An arginine on a strand of DNA primase from Carboxylicivirga marks the site addressed here, with an aspartate beside it and hydrophobic side chains nearby. The binder is a 70-residue miniprotein. All structures and outcomes below come from computed predictions of the interface, not from measured affinities.

Target sequence: MDVKRVIEQINDEVYEVVSNFVTLKKAGINYKACCPFHNEKTASFSVNPAKGIFKCFGCDKGGNAIEFIKEHENVEFKEAVEIGAKLLNLNFEWKKSTNWDEAKFKHEESLKIACSIIEKFFLEQVNHKDAQQYIKERNMAIPENGSFNIGYAPTDNALLSHARGKGLKTEILEEIGVLKSNDKGVYDFFRNRLIFPVSNSRGQTIAFAGRDLNENPKVKYLNTPESSIYIKGNELYALNVARFAIKNNDRAYIVEGYSDVLRMHDIDVVNTVAT

Starting binder: SIEEKVERVLPELKRFAKSIGVKYVRRRGNIIYIDYSKFEQIEKIIIFLAHRFSKAIVEHDNGKLEARIL

Predicted complex (target, then binder):
Amino acid sequence: MDVKRVIEQINDEVYEVVSNFVTLKKAGINYKACCPFHNEKTASFSVNPAKGIFKCFGCDKGGNAIEFIKEHENVEFKEAVEIGAKLLNLNFEWKKSTNWDEAKFKHEESLKIACSIIEKFFLEQVNHKDAQQYIKERNMAIPENGSFNIGYAPTDNALLSHARGKGLKTEILEEIGVLKSNDKGVYDFFRNRLIFPVSNSRGQTIAFAGRDLNENPKVKYLNTPESSIYIKGNELYALNVARFAIKNNDRAYIVEGYSDVLRMHDIDVVNTVAT
Amino acid sequence: SIEEKVERVLPELKRFAKSIGVKYVRRRGNIIYIDYSKFEQIEKIIIFLAHRFSKAIVEHDNGKLEARIL
């Protein structure tokens, strides 16, 4: 099996991987435990299987399944992949089948982790009165199953301030495209916009779209630019959620916008996607 | 018109389809017909269509895909 494919399969099974080392208790769509990386009595360690990540909110360690193995077993990347493959009964060889760039892979994984953190920030802002008023006025349907989340980007460089407060490197957020820079400094790309996180086919957040809340906006939607983790032509909004239904129902609906996708999924037409 | 949009996209679609191992792409009006062999080809075709058309219904059955552009 190709090394890249083995790595992807290991990281798809973050719950299974982590559960071999830590006793996890279900807590909604996540799983929780006391952190294995620092001493605590309160469960602050979380595994999100849908996003393929773990995060400890006490010590800020986080990452994918391979990163968990590296940290937990105190091993380097190659051995962590070998351990993960063994746990999942996956066979591969490093030698002839690998055109692997470890530094690029680690960088791309750090971008995905940053996207997850950015998404959480935007989701926490959605209760802002302006966002809630817009949602109500437009009668937006947000599916209750938790497969879709909508966020909000406030004004006043709120994301920049949040990132600095958490010690996140702004260069990573500029690469993702949620921060921009000019001669006057660094600033938020999205301001006063509803935020639609964009996931790859594996459910990992890799980009963002933002809908202006004004009645007559100059630019209705903004999208983060392409990056090493986001090639616009390769992705669709909701494809990760819709793919099983598309296969099983022999049909897919392509619709114009994100709100249309949400409305269709809310009425159980889950084989619906958009750009 | 929708049929004019389909006609303009068709050459690009044929090149894309060839690149993913799909040899036969045909059109009749606003309907595109594609013979596929793997589900992954269906997903790539859906992605391609969505980036060029705002609305479509894509049906697939036993190696045959029909895309009705709306």
């Amino acid at each position: 099996m190709d090394v890249k494919r083995v790595i992807e399969q290991i990281n798809d099974e973050v719950y299974e991987v982590v559960s071999n080392f830590v006793t996890l208790k279900k807590a909604g769509i996540n799983y929780k435990a006391c952190c294995p990386f620092h001493n605590e009595k309160t469960a602050s360690f979380s595994v999100n299987p849908a996003k393929g990540i773990f995060k400890c909110f006490g010590c800020d360690k986080g990452g994918n399944a391979i990163e968990f193995i590296k940290e937990h077993e105190n091993v380097e990347f190659k051995e962590a992949v070998e351990i993960g493959a063994k746990l999942l009964n996956l066979n591969f060889e490093w030698k002839k089948s690998t055109n692997w760039d470890e530094a690029k892979f680690k960088h791309e994984e750090s971008l995905k982790i940053a996207c997850s953190i950015i998404e959480k920030f935007f989701l926490e802002q959605v209760n802002h009165k302006d966002a809630q008023q817009y949602i109500k006025e437009r009668n937006m349907a947000i599916p209750e199953n938790g497969s879709f989340n909508i966020g909000y980007a406030p004004t006043d460089n709120a994301l920049l301030s949040h990132a600095r407060g958490k010690g996140l490197k702004t260069e990573i957020l500029e690469e993702i495209g949620v921060l921009k820079s000019n001669d006057k400094g660094v600033y938020d790309f999205f301001r006063n916009r509803l935020i639609f996180p964009v996931s790859n086919s594996r459910g990992q957040t890799i980009a963002f779209a933002g809908r202006d809340l004004n009645e007559n906006p100059k630019v209705k939607y903004l999208n983060t630019p392409e990056s090493s983790i986001y090639i616009k032509g390769n992705e669709l909004y909701a494809l990760n959620v819709a793919r099983f239904a598309i296969k099983n129902n022999d049909r897919a609906y392509i619709v114009e916008g994100y709100s249309d996708v949400l409305r269709m999924h809310d009425i159980d037409v889950v084989n619906t996607v958009a750009t | 018109s929708i049929e004019e949009k389909v006609e303009r996209v068709l050459p690009e679609l044929k090149r894309f389809a060839k690149s993913i191992g799909v040899k036969y792409v045909r059109r009749r009006g606003n309907i595109i017909y594609i013979d596929y062999s793997k589900f992954e080809q269906i997903e790539k075709i859906i992605i391609f269509l969505a980036h060029r058309f705002s609305k479509a219904i894509v049906e697939h059955d036993n190696g045959k895909l029909e895309a009705r552009i709306l």

The binder's second helix lies against target Leu236, Leu239, Ile246 and Ile254, while its third strand forms backbone hydrogen bonds with target Asp250, Ala252 and Ile254. Every edit is made in the binder, and each mutant is compared with the reference, the best design so far.

## Serine 54 to glycine

Q: Does changing serine 54 to glycine damage predicted binding to the target?

A: It doesn't; predicted binding improves, and this mutant becomes the reference. Ser54, in the loop between the binder's helix and strand, rests against target Glu256 and shares a backbone hydrogen bond with it. Glycine only grazes target Ile254, Val255 and Glu256. The lost contacts do not explain the gain, though glycine may let the loop turn with less strain.

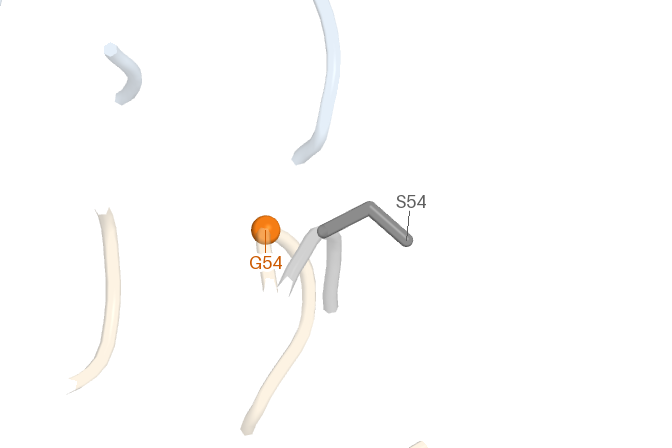
Serine 54 to glycine, with the old binder overlaid on the new pose, the old side chain gray and the new residue orange; target residues, blue elsewhere, are too distant to draw. Each close-up shows one of several predicted models, with close polar atoms joined by dashes; the text goes by what most predictions agree on, which may be fewer bonds.

## Isoleucine 57 to glutamate

Q: With isoleucine 57 to glutamate, is the binder expected to become less sticky toward the target?

A: Yes, it is predicted to be less sticky, so Ile57 stays. On the binder's third strand, isoleucine lies against target Arg251 and Tyr253. Glutamate keeps only the tyrosine contact and forms no salt bridge with the arginine, while binder Ile46 loses touch with target Ala252. Hydrophobic packing seems more useful here than a complementary charge.

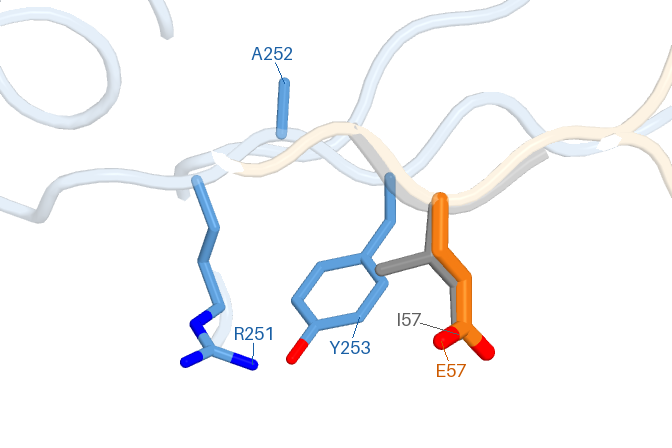
Isoleucine 57 to glutamate, with target Arg251, Ala252 and Tyr253.

## Lysine 55 to asparagine

Q: Good or bad for predicted binding: lysine 55 to asparagine?

A: Bad, and the edit is dropped. Binder Lys55 sits in the loop against target Glu256. Asparagine keeps that contact and adds a hydrogen bond, but removes a positive charge beside an acidic residue. That attraction may be worth more than the new bond, although the lysine has no modelled salt bridge.

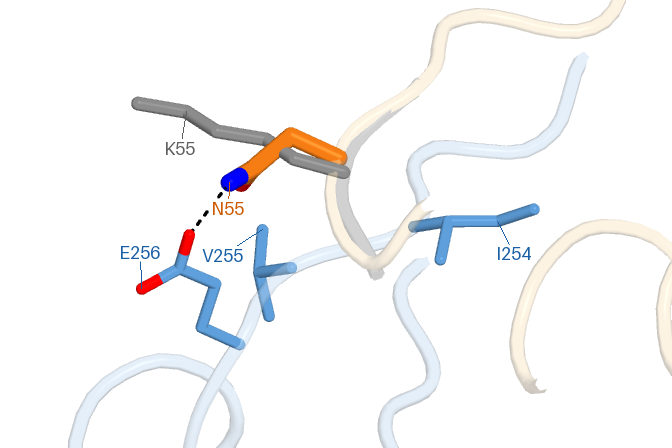
Lysine 55 to asparagine, with target Ile254, Val255 and Glu256.

## Lysine 55 to isoleucine

Q: In terms of predicted binding, is lysine 55 to isoleucine an improvement or a regression over the reference?

A: A large regression, so Lys55 stays. Isoleucine still leans on target Glu256, and binder His60 gains packing against target Ile246, so the contacts alone do not explain the drop. Both replacements at 55 remove the charge, and isoleucine may fare especially poorly because it offers the carboxylate no polar partner.

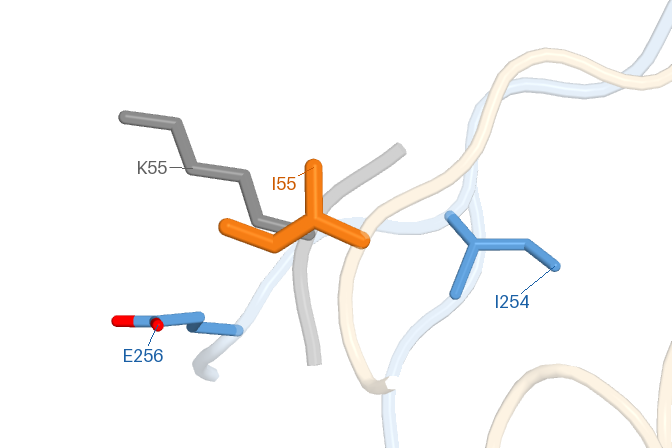
Lysine 55 to isoleucine, with target Ile254 and Glu256.

## Asparagine 62 to aspartate

Q: Does asparagine 62 to aspartate harm modelled binding?

A: It doesn't; modelled binding is about the same, and the reference is unchanged. Asn62, in a binder loop, only brushes target Asn39, and aspartate makes no lasting contact. There seems to be little here to lose.

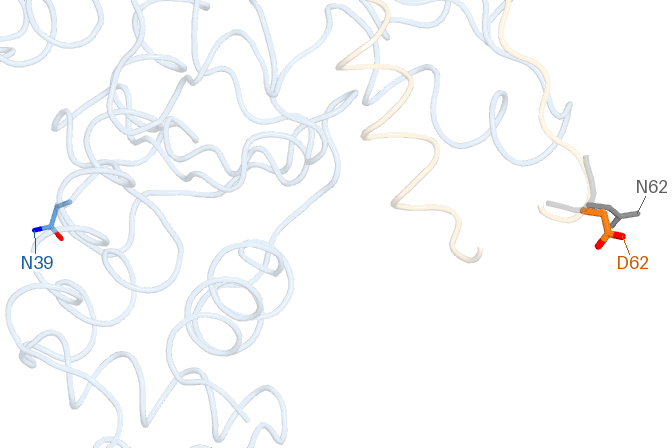
Asparagine 62 to aspartate, with target Asn39.

## Isoleucine 57 to tyrosine

Q: Does isoleucine 57 to tyrosine make the binder less sticky in the prediction?

A: Yes, less sticky as modelled, and the edit is set aside. Like isoleucine, tyrosine contacts target Arg251 and Tyr253. However, binder Glu59 no longer packs against Arg251, and binder Ile46 again parts from target Ala252. Since glutamate at 57 also costs that last contact, the compact, branched isoleucine may help seat the strand and helix together.

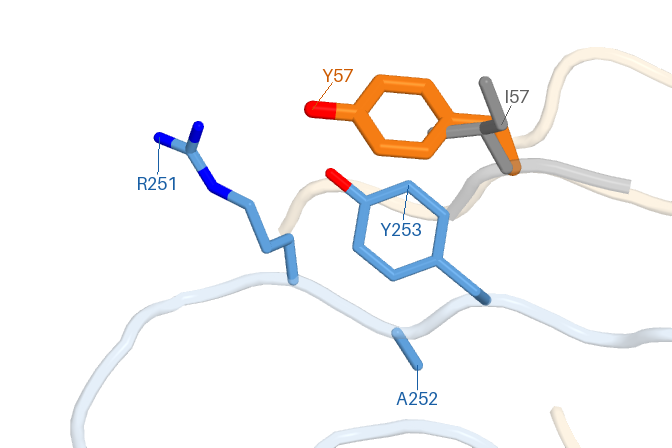
Isoleucine 57 to tyrosine, with target Arg251, Ala252 and Tyr253.

## Glutamate 59 to tryptophan

Q: Good or bad for computed binding: glutamate 59 to tryptophan?

A: Neither, so the reference keeps Glu59. This strand residue lies along target Arg251 and forms a salt bridge with it. Tryptophan retains the packing without the bridge. Elsewhere, binder Glu43 gains contact with target Leu239, and binder Ile57 loses Arg251. A broad ring against the arginine may roughly make up for the missing charge pair.

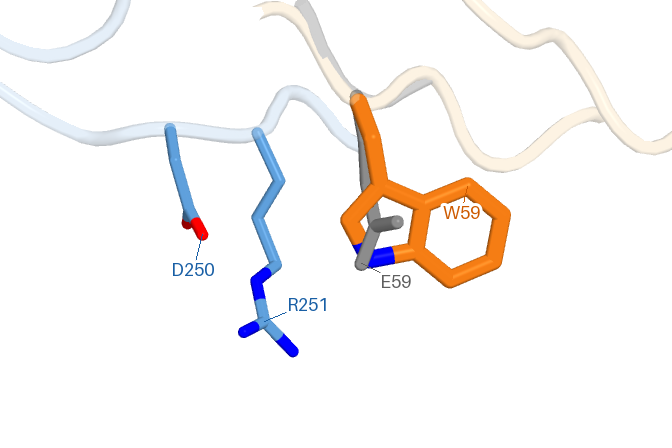
Glutamate 59 to tryptophan, with target Asp250 and Arg251.

## Isoleucine 46 to valine

Q: For predicted binding, is isoleucine 46 to valine a step forward or back from the reference?

A: A large step back, and Ile46 is retained. From the binder's helix, isoleucine reaches target Ala252 and Ile254. Valine, one carbon smaller, reaches only Ile254. The likely cost is a gap in a closely fitted hydrophobic patch.

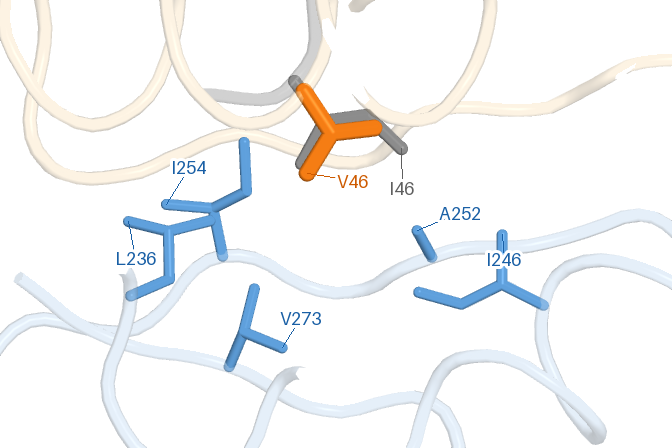
Isoleucine 46 to valine, with target Leu236, Ile246, Ala252, Ile254 and Val273.

## Aspartate 61 to lysine

Q: Is aspartate 61 to lysine expected to damage binding?

A: No; predicted binding improves, and the new reference carries Gly54 and Lys61. Asp61, on the binder's third strand, places a negative charge close to target Asp250. Lysine removes that pairing while making only glancing contact, so relief of repulsion is the likeliest reason. Binder His60 also gains packing against target Ile246, but the poor Ile55 mutant shows that this contact does not guarantee a gain.

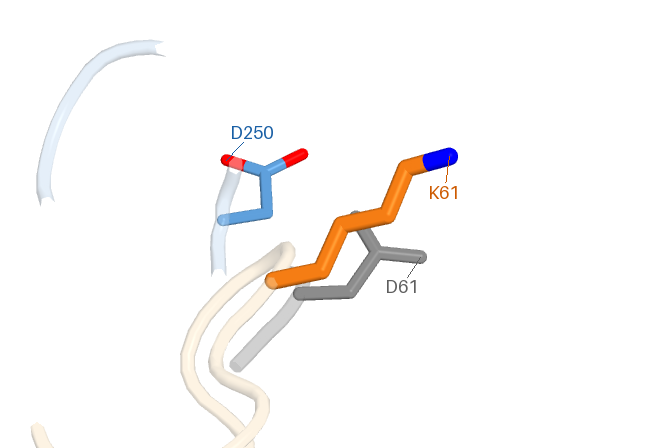
Aspartate 61 to lysine, with target Asp250.

## Isoleucine 47 to arginine

Q: With isoleucine 47 to arginine, is the binder predicted to become less sticky?

A: Yes, far less sticky by prediction, so Ile47 stays. This helix residue nestles against target Asn234, Leu236 and Leu239. The arginine mutant cannot be placed reliably on the target, so its contacts are unknown. A long, charged side chain is probably a poor match for the two leucines.

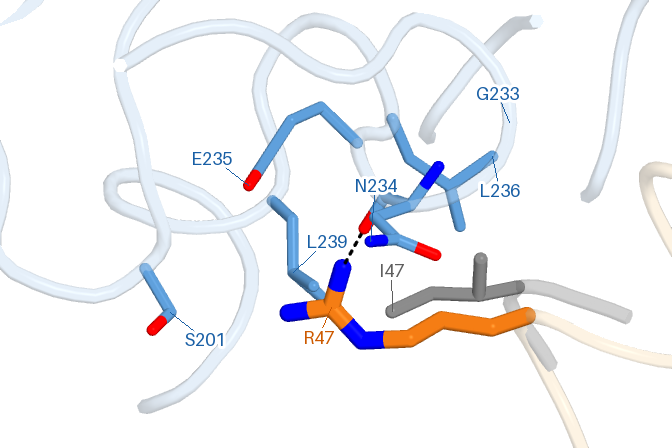
Isoleucine 47 to arginine, with target residues including Asn234, Leu236 and Leu239.

## Histidine 51 to arginine

Q: Good or bad for modelled binding: histidine 51 to arginine?

A: Very bad, and the reference keeps His51. From the binder's helix, histidine hydrogen-bonds to the backbone of target Lys232 and Glu235 and fits against target Gly233 and Thr275. Arginine keeps the bonds but shifts its packing to Lys232, while binder Ile47 picks up Gly233. This suggests that the fit of the compact ring matters beyond its hydrogen bonds.

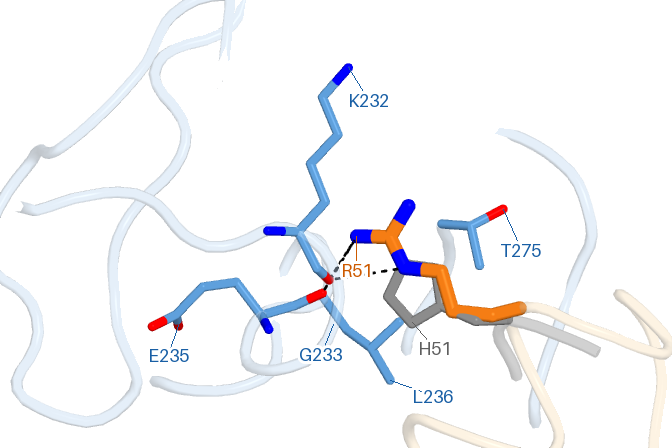
Histidine 51 to arginine, with target Lys232, Gly233, Glu235, Leu236 and Thr275.

## Glutamate 59 to aspartate

Q: In terms of computed binding, is glutamate 59 to aspartate an improvement or a regression?

A: An improvement, and Asp59 joins Gly54 and Lys61 in the reference. The shorter side chain keeps the salt bridge to target Arg251 but gives up packing against it. Aspartate may form the pair with less flexibility to lose, though the contacts do not settle this. The even result with tryptophan suggests that a charge is not the only way to engage this arginine.

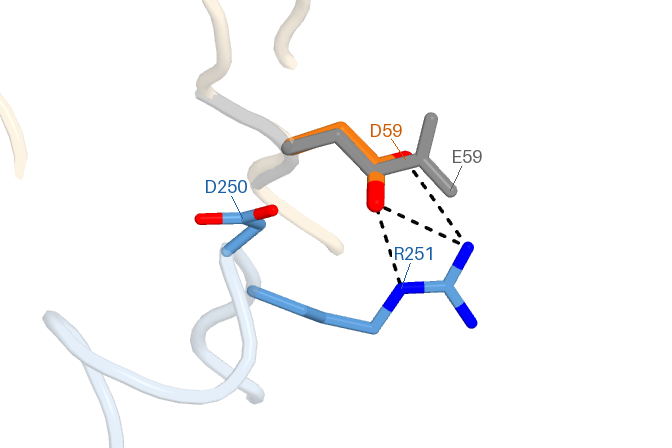
Glutamate 59 to aspartate, with target Asp250 and Arg251.

## Tyrosine 24 to asparagine

Q: Does tyrosine 24 to asparagine damage predicted binding?

A: It doesn't; predicted binding holds about steady, and the edit is not carried forward. Neither side chain at this binder loop position makes a persistent contact with the target, which probably explains the indifference.

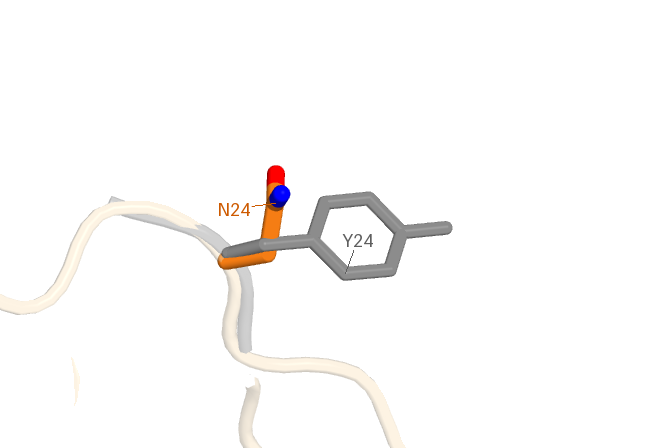
Tyrosine 24 to asparagine, with no target residue near enough to draw.

## Arginine 27 to tyrosine

Q: With arginine 27 to tyrosine, does the modelled binder become less sticky?

A: No, it is predicted to be about equally sticky, and the reference stands. Position 27 is on the binder's first strand, where neither arginine nor tyrosine steadily engages the target.

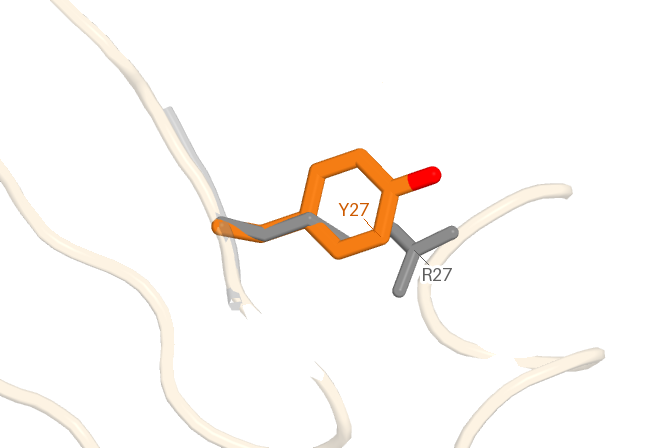
Arginine 27 to tyrosine, with no target residue within drawing distance.

## The best design

The best design in the series combines serine 54 to glycine, glutamate 59 to aspartate and aspartate 61 to lysine. It ranks far above the start, and its interface is predicted with confidence.

Final binder: SIEEKVERVLPELKRFAKSIGVKYVRRRGNIIYIDYSKFEQIEKIIIFLAHRFGKAIVDHKNGKLEARIL

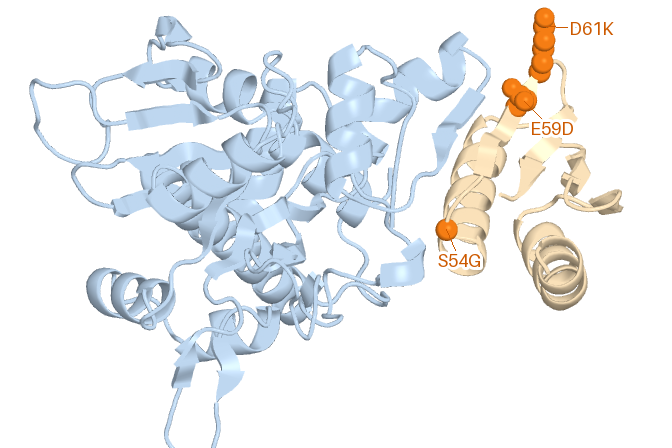
The whole final complex, with the target pale blue, the binder pale orange and the side chains that differ from the start as orange spheres.

## What this target wants

The predictions favor a closely fitted helix. Binder Ile46 supplies the hydrophobic reach to target Ala252 and Ile254, binder Ile47 covers target Leu236 and Leu239, and binder His51 combines backbone hydrogen bonding with a compact ring. Binder Phe39 and Ala50 add packing and Glu43 forms a salt bridge with target Arg243, though no mutant tests these three.

Alongside the helix, binder Ala56, Val58 and His60 pair with the target's backbone. Around them, the predictions favor isoleucine at 57 against target Arg251 and Tyr253, a short acid at 59 for Arg251, and lysine over aspartate at 61 near target Asp250. In the connecting loop they favor glycine at 54 and a positive lysine at 55 beside target Glu256.

They count against shortening Ile46, putting arginine at 47 or 51, removing the charge at 55, placing an acid or a bulky ring at 57, and leaving a negative charge facing target Asp250.